# Antibody variants against a blue copper domain protein

The target was a blue (type 1) copper domain-containing protein from Nitrospirota, and the sequence used may represent a single domain of it. The binding site consisted mostly of loops, with exposed hydrophobic side chains alongside a cluster of charged ones.

Target sequence: MKRTIYALITFILLSAGTAYGKTFTLKTTMSGEFAFVGPDGTKNPTLELHEGDVVELIIENGDGAPHVFAIPELEVKSNRVDTVGERTIVRFVVKKGVFKYFCPLPGHRRLGMEGTIVCRRK

The binder was an antibody Fv, the paired variable domains of a heavy chain (HC) and a light chain (LC).

Starting design: VH: EVQLVQSGAEVKKPGESLKISCKGSGYTFTSSGIGWVRQMPGKGLEWMGIINPDDSAIRYSPSFQGQVTISADKSITTAYLQWSSLKASDTAMYYCARLNRDGDTNSMHWGQGTLVTVSS VL: DIVMTQTPLSSPVTLGQPASISCRSSQSLGYDEEYGLLYWLQQRPGQPPRLLIYEISKRASGVPDRFSGSGAGTDFTLKISRVEAEDVGVYYCMQGLSYNRTFGGGTKVEIK

The two are predicted to dock like this:
């Protein structure tokens, strides 16, 4: 009885939890060229998601150049971060597919600020 | 009130070392970078570089890379600009500056300047 | 480096008359105000610089509305609709697109 109730509650919470947000933190850097960098130092990491994930993306300026995180195909765009230590947060839900994220400021994408989002069926 | 207060004017000879300071107050010191700007007598403004006071990451302007050292001590909310061997051509006014963005609004805060005179 | 070319070098203006300062960048700095990475600074005699305009056309806090900025891409203009005695000084454009900020050569505004 307690196991059955716990299992039903766990299933409901796990269903709600599987729809819960994924948090990514990206820091801008200019170690050679412009990049969004993950906590482990990976440049322009592929963001792996599943349909229905609620994403919270934290952008921190680490290089002193201005930057924006954007996924134009999804109408996602962060506030601009202009100086070192400045942070902004963008929240979004992504549909199934493969999308490019990049900095849309003049020349920044060409200088290397581009990565990929892969969103799989749940 | 945000303030950047710089150390006083300096008169030096070529070959001497120098470290000038910029003390920030009225804001969270580690929340934004401190840039340094040179203004030679009668000339315009030149960006020298910027430091992130939180992790001490530095970006130098190419013209100043290897010519000066930028540093910060966050425990006393102070940024520094340093020469190991001054030249007469280092004679200039030096400003520290903070560019801040809060939402959609930009602001700047400038130190009062430190005049450095290098002559034999 | 992004080269900023500023004209004129000197702008003597009759008190109460307009002044116009031009700035050209060697690379695009953006086409709309949201991403516009062009700033205008004022340096009064004996003072540090101060921010007048950011994002091409947005006035900084405390800047009178006689100052206006415009432009896009590589061509930008600062206008002072009615020059006052307190507007004497040197004006600089600055690009903020890269970590290596660069400035125009300056325009001295003075009362003739």
């Amino acid at each position: 009885m307690k196991r059955t109730i716990y299992a039903l509650i766990t299933f409901i919470l796990l269903s709600a939890g599987t729809a819960y947000g994924k948090t990514f933190t990206l820091k801008t850097t200019m170690s050679g060229e412009f990049a969004f960098v993950g906590p482990d130092g990976t440049k322009n990491p592929t963001l792996e998601l599943h349909e229905g994930d609620v994403v919270e993306l934290i952008i921190e300026n680490g290089d002193g150049a201005p930057h924006v995180f954007a996924i134009p195909e999804l109408e996602v765009k962060s506030n601009r971060v202009d100086t070192v230590g400045e942070r902004t947060i963008v929240r979004f839900v992504v549909k199934k597919g493969v999308f490019k994220y990049f900095c849309p400021l003049p020349g920044h994408r060409r200088l290397g600020m581009e990565g990929t989002i892969v969103c799989r069926r749940k | 009130e945000v303030q950047l207060v710089q150390s006083g004017a300096e008169v030096k000879k070529p070959g001497e070392s120098l470290k000038i300071s910029c003390k920030g107050s009225g804001y969270t010191f580690t929340s934004s970078g401190i840039g340094w700007v040179r203004q030679m007598p009668g000339k315009g403004l030149e960006w020298m570089g910027i430091i992130n006071p939180d992790d001490s990451a530095i970006r130098y302007s190419p013209s100043f890379q290897g010519q000066v050292t930028i540093s910060a001590d966050k425990s006393i909310t102070t940024a520094y600009l340093q020469w190991s061997s001054l030249k007469a051509s280092d004679t200039a006014m030096y400003y520290c500056a903070r560019l801040n963005r809060d939402g959609d609004t930009n602001s700047m805060h400038w130190g009062q300047g430190t005049l450095v005179t290098v002559s034999s | 480096d992004i080269v900023m070319t500023q004209t004129p070098l000197s702008s003597p203006v009759t008190l109460g008359q307009p002044a116009s300062i031009s700035c050209r960048s060697s690379q695009s700095l953006g086409y709309d105000e949201e991403y516009g990475l062009l700033y205008w600074l004022q340096q009064r005699p004996g003072q540090p610089p101060r921010l007048l305009i950011y994002e091409i056309s947005k006035r900084a806090s405390g800047v009178p509305d006689r100052f206006s900025g415009s432009g896009a891409g590589t061509d930008f203009t600062l206008k002072i609709s009615r020059v006052e005695a307190e507007d004497v000084g040197v004006y600089y454009c600055m690009q903020g697109l890269s970590y290596n900020r660069t400035f125009g050569g300056g325009t001295k505004v003075e009362i003739k």

Binder residues carry an HC or LC label, and residues without one belong to the target. Numbering runs sequentially along each chain and does not follow an antibody scheme. Every structure and effect on binding here is a computed estimate, plausible perhaps, but never measured.

In the starting model, the heavy chain reached M30, V84 and the charged trio R80, D82 and E86. The light chain formed salt bridges to K77 and R80 and covered a largely hydrophobic patch made of P66, P104, L105, P106 and H108. Each trial was built on the best design so far, called the working design, and compared with it.

Trial 1. Under HC G33H + HC L99G, predicted affinity for the target fell sharply. HC G33, in CDR-H1, had made a backbone-to-backbone hydrogen bond with V84, while HC L99, in CDR-H3, had only grazed T83. The variant could not be placed reliably, so its new contacts were unknown. Glycine lets backbones approach closely, and a histidine ring may have obstructed that approach, although the loss of the leucine could also have mattered.

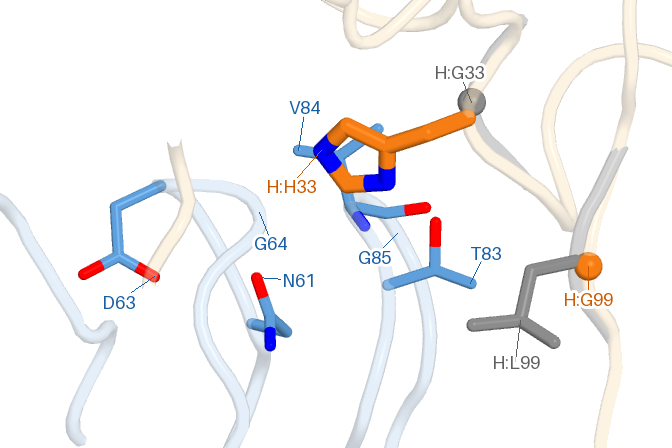
HC G33H + HC L99G laid onto the earlier pose near target D63, G64, T83 and V84, with old side chains gray, new ones orange and target residues blue. In every panel, a dashed line is a polar contact in that particular model; the text goes by what most predictions agree on, which may be fewer bonds.

Trial 2. The prediction for HC G33T + LC R101F was a steep decline from the working design. Threonine put a branched side chain where HC G33 had met V84. In CDR-L3, LC R101 had donated a hydrogen bond to the backbone of G64, which a phenylalanine side chain cannot do. No dependable binding pose emerged, and either change could have been responsible.

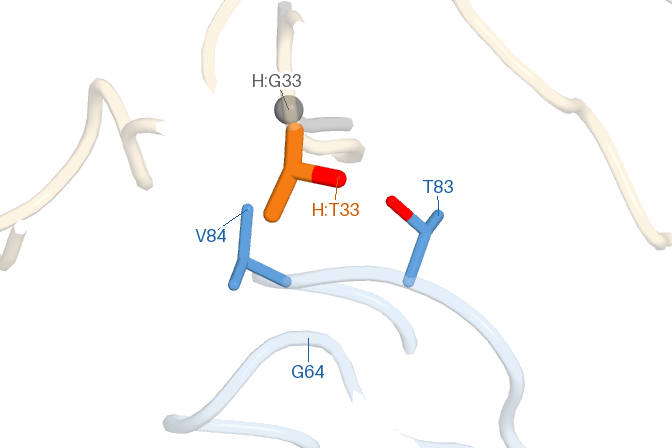
HC G33T laid onto the earlier pose, with target G64, T83 and V84.

Trial 3. The takeaway for HC G33E + LC Y99K was that modelled binding deteriorated badly. LC Y99, in CDR-L3, had lightly brushed D63, G64 and A65, and the model gave no trustworthy position for either new charge. Three chemically different replacements of HC G33 had now accompanied large losses. That suggested little room for a side chain beside V84, though each had come with a second change.

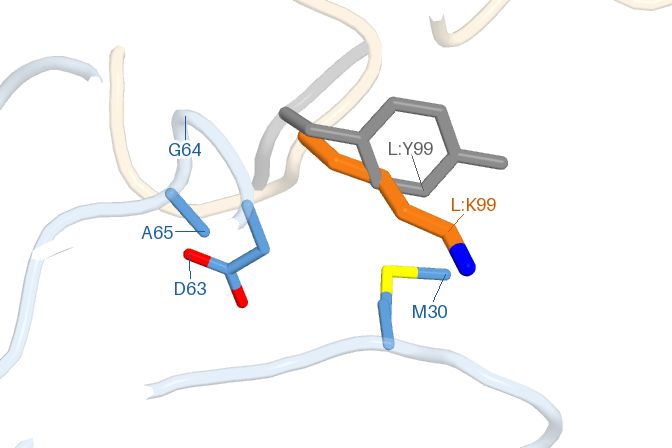
LC Y99K laid onto the earlier pose, with target M30, D63, G64 and A65.

Trial 4. For the HC A57G + LC L97S variant, binding was predicted to weaken greatly. HC A57, in CDR-H2, had made no consistent contact, whereas LC L97, in CDR-L3, had rested against P106 and H108 and hydrogen-bonded to H108 through its backbone. The new pose was uncertain. A small, polar serine plausibly gave up that hydrophobic packing, but the glycine might also have loosened its own loop.

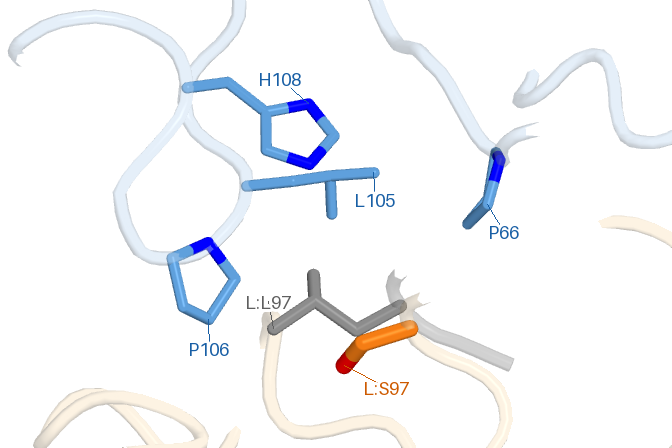
LC L97S with target P66, L105, P106 and H108.

Trial 5. Under HC N106F + LC G96V, computed affinity rose substantially. In CDR-H3, HC N106 had hydrogen-bonded to D82, and the phenylalanine packed against that residue instead. In CDR-L3, LC G96 had scarcely reached P66, while valine sat against its ring. Elsewhere, HC I50 gained packing with M30, LC L37 with P106, and LC G36 made a backbone hydrogen bond to R80, although HC R101 stopped packing against D82. The larger hydrophobic side chains probably filled spare space at the interface, but their contributions could not be separated. Both changes entered the working design.

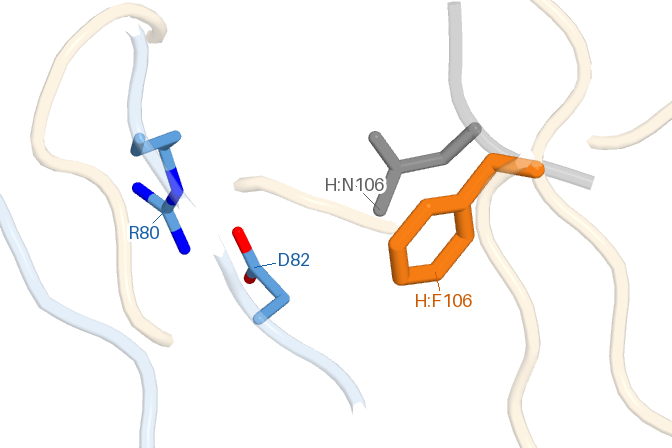
HC N106F with target R80 and D82.

Trial 6. The prediction for HC R59W + LC Q27D was a decline from the working design. HC R59, in CDR-H2, had lain against M30 and hydrogen-bonded to the backbones of T29, M30 and G32. Tryptophan packed against M30 and D63 but made none of those bonds. M30 also lost contact with HC I50 and HC A57 while gaining LC Y99. In CDR-L1, LC Q27D gave up only a faint touch on R110. The likelier cost was therefore the arginine, whose several hydrogen-bond donors suit a loop's exposed carbonyl groups.

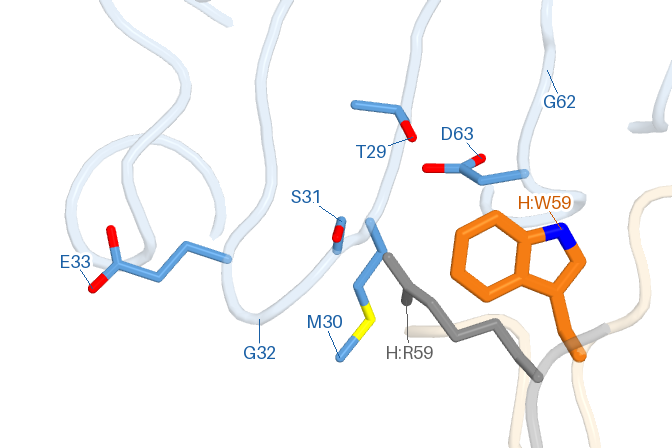
HC R59W with target T29, M30, G32 and D63.

Trial 7. For LC Y35W, the takeaway was weaker predicted binding. This CDR-L1 tyrosine had lain across K77, P104 and L105, and tryptophan kept only the last two. HC F106 also lost its packing with D82, while R80 lost its packing with LC E55 and its hydrogen bond with the LC E34 backbone. The broader ring apparently fitted less well and disturbed other parts of the interface.

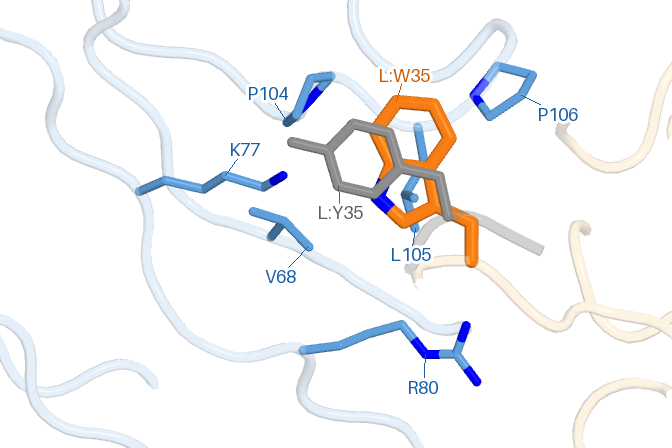
LC Y35W with target K77, R80, P104 and L105.

Trial 8. For the HC I58T + HC N100Y variant, binding was expected to stay about the same. HC position 58, in CDR-H2, skimmed M30 both before and after, and HC position 100, in CDR-H3, did likewise with T83. Packing between HC L99 and T83 disappeared without an evident penalty. Both changed positions seemed peripheral enough to accept different chemistry, and neither change was kept.

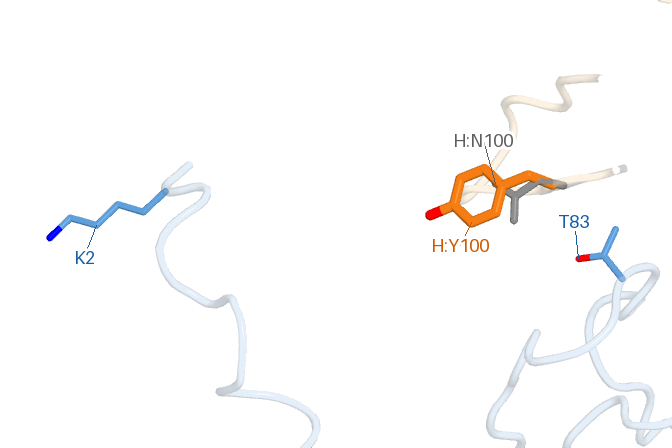
HC N100Y with target K2 and T83.

Trial 9. Under HC R101L, predicted affinity dropped steeply. This CDR-H3 arginine had formed salt bridges with D82 and E86 and packed against E86, despite sitting near the like-charged R80. With leucine, the model found no convincing pose. Since this was the only change, it suggested that pairing with the two acidic residues was worth much more than relieving any repulsion from R80.

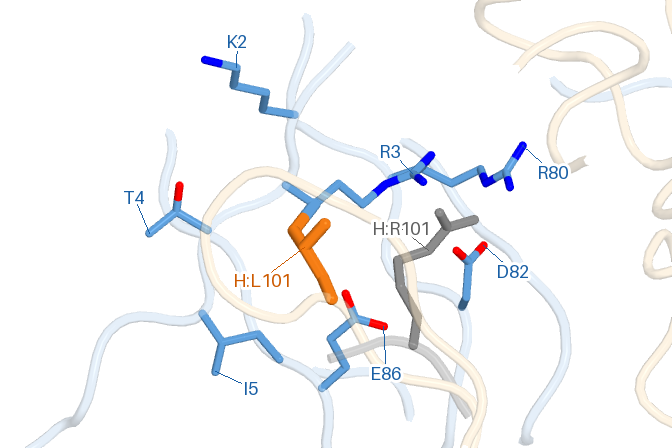
HC R101L with target R80, D82 and E86.

Trial 10. The computed result for HC N100T + LC E34Q was a large decline from the working design. Threonine at HC position 100 grazed T83 just as asparagine had. In CDR-L1, LC E34 had made a salt bridge with K77 and a backbone hydrogen bond to R80, whereas glutamine held no stable contact. LC Y35 picked up a backbone hydrogen bond to R80 but came away from P104. Glutamine is close to glutamate in size, so the missing negative charge was the most plausible cause, though it was not tested alone.

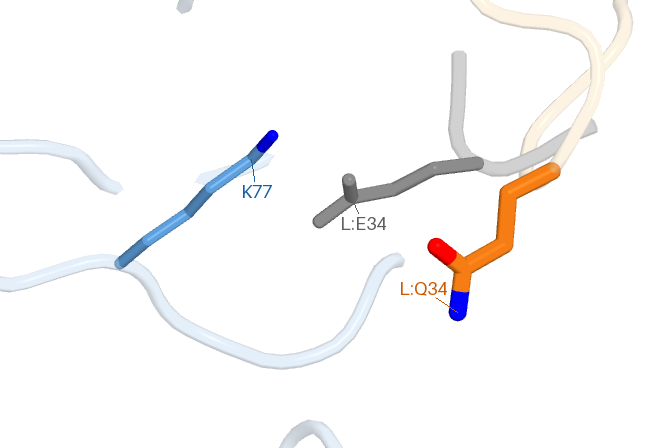
LC E34Q with target K77.

Trial 11. The takeaway for HC L99T + LC L37F was much poorer modelled binding. HC L99 had packed against T83, and LC L37, in CDR-L1, against both P66 and P106. The variant had no reliable pose. A rigid phenyl ring may have been too bulky beside the two prolines, although the smaller, more polar threonine could have shared the blame.

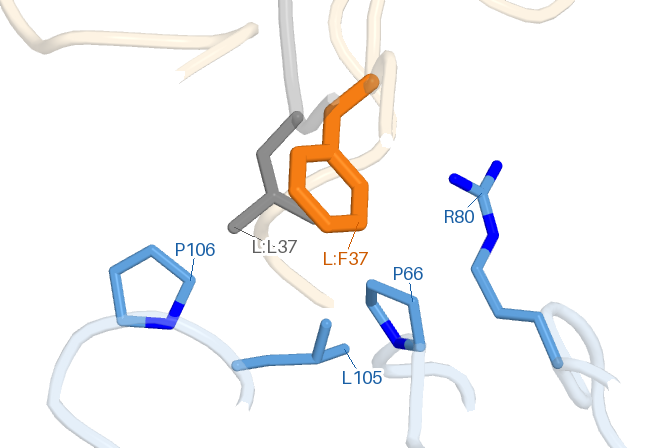
LC L37F with target P66, R80, L105 and P106.

Trial 12. For the LC E33D variant, binding was predicted to deteriorate severely. This CDR-L1 glutamate had only just reached R80, and the shorter aspartate made no lasting contact. Packing was lost between HC I50 and M30, HC L99 and T83, and LC Y35 and K77, while HC R101 regained it with D82. Those shifts hinted at an indirect effect, but the residue's own contacts did not explain so large a loss.

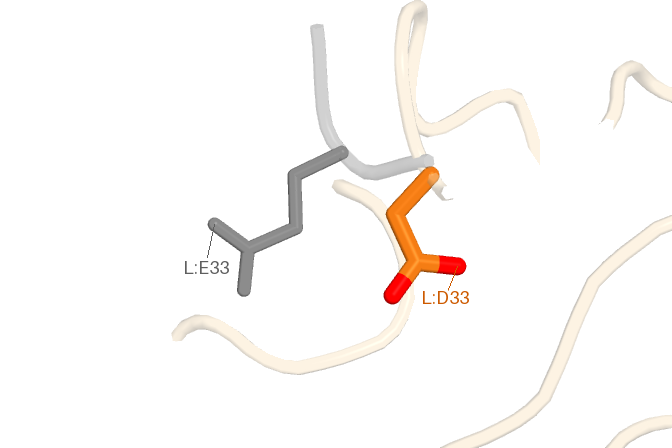
LC E33D, with no target residue close enough to be drawn.

Trial 13. Under LC E55Y, computed affinity went far down. LC E55, in CDR-L2, had packed against R80 and formed a salt bridge with it, while lying near the like-charged D82. The tyrosine variant could not be positioned with confidence. It removed a charge partner for R80 and added a bulky ring, and either could have upset this part of the site.

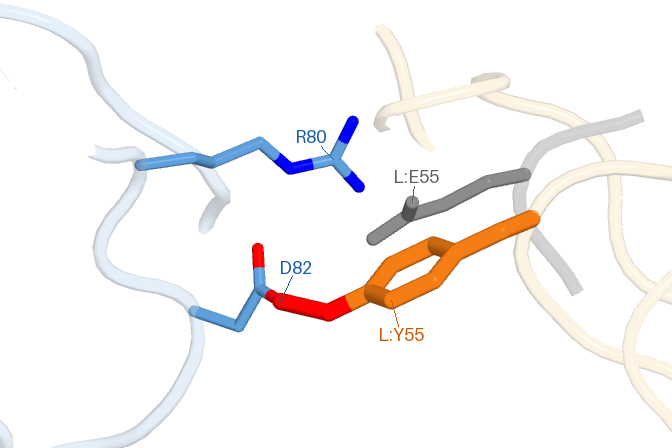
LC E55Y with target R80 and D82.

Trial 14. The prediction for HC M108Q was an improvement over the working design. Neither methionine nor glutamine at this CDR-H3 position made regular contact with the target. In the same loop, however, HC R101 gained a hydrogen bond to the R80 backbone, packing with D82 and a hydrogen bond from its own backbone to T83. Packing of HC L99 with T83 and of LC L97 with H108 was lost. Glutamine may have helped indirectly by altering how the loop sat, and the change was carried forward.

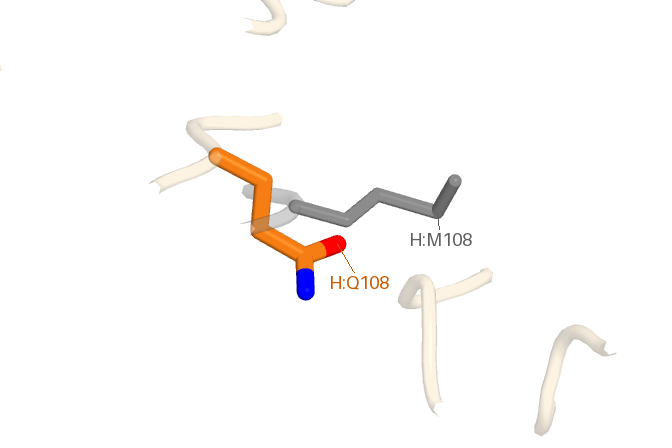
HC M108Q, with no target residue within drawing range.

Trial 15. For LC L97F, the takeaway was that predicted binding held about steady. Leucine had rested on P106, while phenylalanine spread over F34, G107, H108 and L111 and kept the backbone hydrogen bond to H108. LC S98 replaced LC Y99 against F34, and HC R59 lost its hydrogen bonds to T29 and G32. The gains and losses may have cancelled out, and the working design kept its leucine.

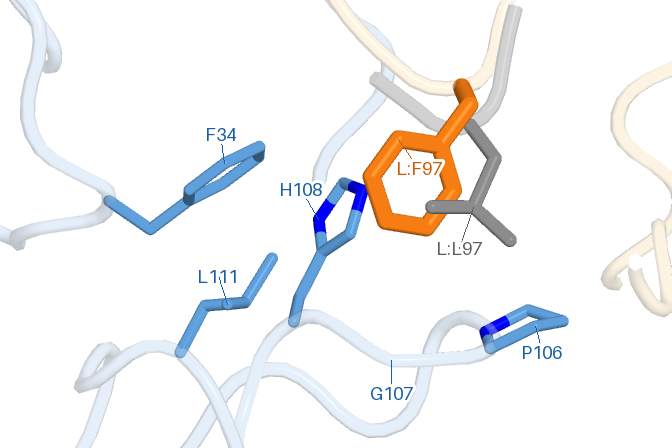
LC L97F with target F34, P106, G107, H108 and L111.

Trial 16. For the LC E55D variant, binding was expected to weaken. Aspartate kept the salt bridge with R80 and remained near D82, but it no longer packed against R80. LC L37 gained packing there, while HC N52 came away from M30, HC R59 lost its hydrogen bond to G32, and HC R101 lost its bond to the R80 backbone. Charge alone seemed insufficient without glutamate's extra reach, and the change was dropped.

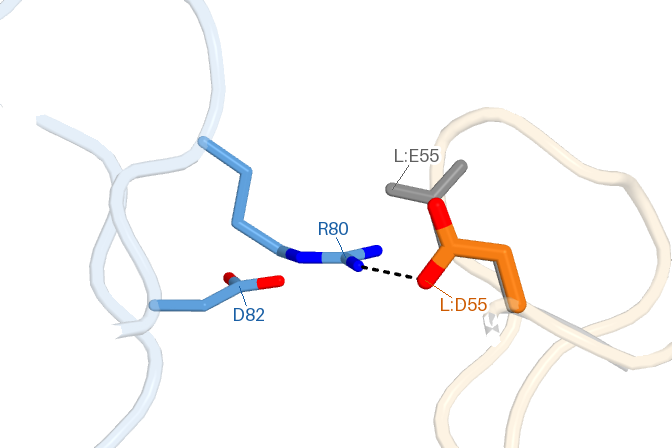
LC E55D with target R80 and D82, the old binder laid onto the new pose.

The best design overall came from trial 14 and carried HC N106F + HC M108Q + LC G96V. It was predicted to bind far better than the start, and its interface was modelled with confidence. In that model, LC V96 still lay against P66, while HC F106 packed against T83.

Final design: VH: EVQLVQSGAEVKKPGESLKISCKGSGYTFTSSGIGWVRQMPGKGLEWMGIINPDDSAIRYSPSFQGQVTISADKSITTAYLQWSSLKASDTAMYYCARLNRDGDTFSQHWGQGTLVTVSS VL: DIVMTQTPLSSPVTLGQPASISCRSSQSLGYDEEYGLLYWLQQRPGQPPRLLIYEISKRASGVPDRFSGSGAGTDFTLKISRVEAEDVGVYYCMQVLSYNRTFGGGTKVEIK

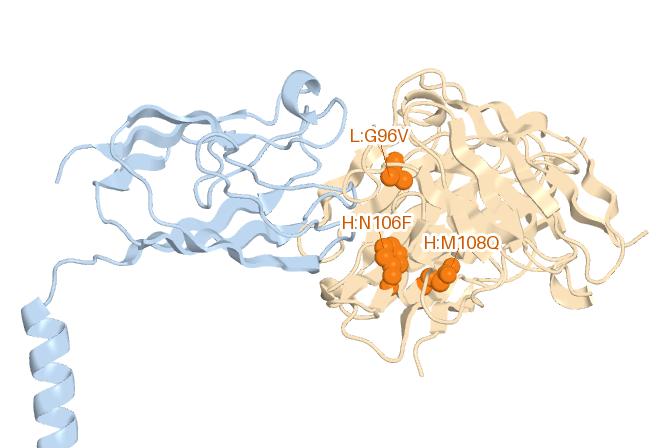
The whole final complex, with the target pale blue, the binder pale orange and the side chains that differ from the start as orange spheres.

Across the charged part of this target, the predictions favored long side chains of opposite charge: HC R101 for D82 and E86, LC E55 for R80, and probably LC E34 for K77. At exposed backbone, they appeared to favor hydrogen-bond donors, with HC R59 at the M30 loop and, less certainly, LC R101 at G64. They also pointed to keeping glycine at HC position 33, beside V84.

For packing, the predictions favored medium-sized aliphatic residues around P66 and P106, namely LC L37, LC V96 and LC L97, although the last also accepted phenylalanine. Tyrosine was preferred to tryptophan at LC position 35. HC F106 near D82 and T83 was favored together with LC V96, and HC Q108 was favored despite making no steady contact itself.

The changes to avoid, on these predictions, were those that removed a salt bridge, shortened LC E55 or LC E33, or added bulk at LC Y35. The paired trials also cautioned against enlarging HC G33 or LC L37 and against making LC L97 small and polar.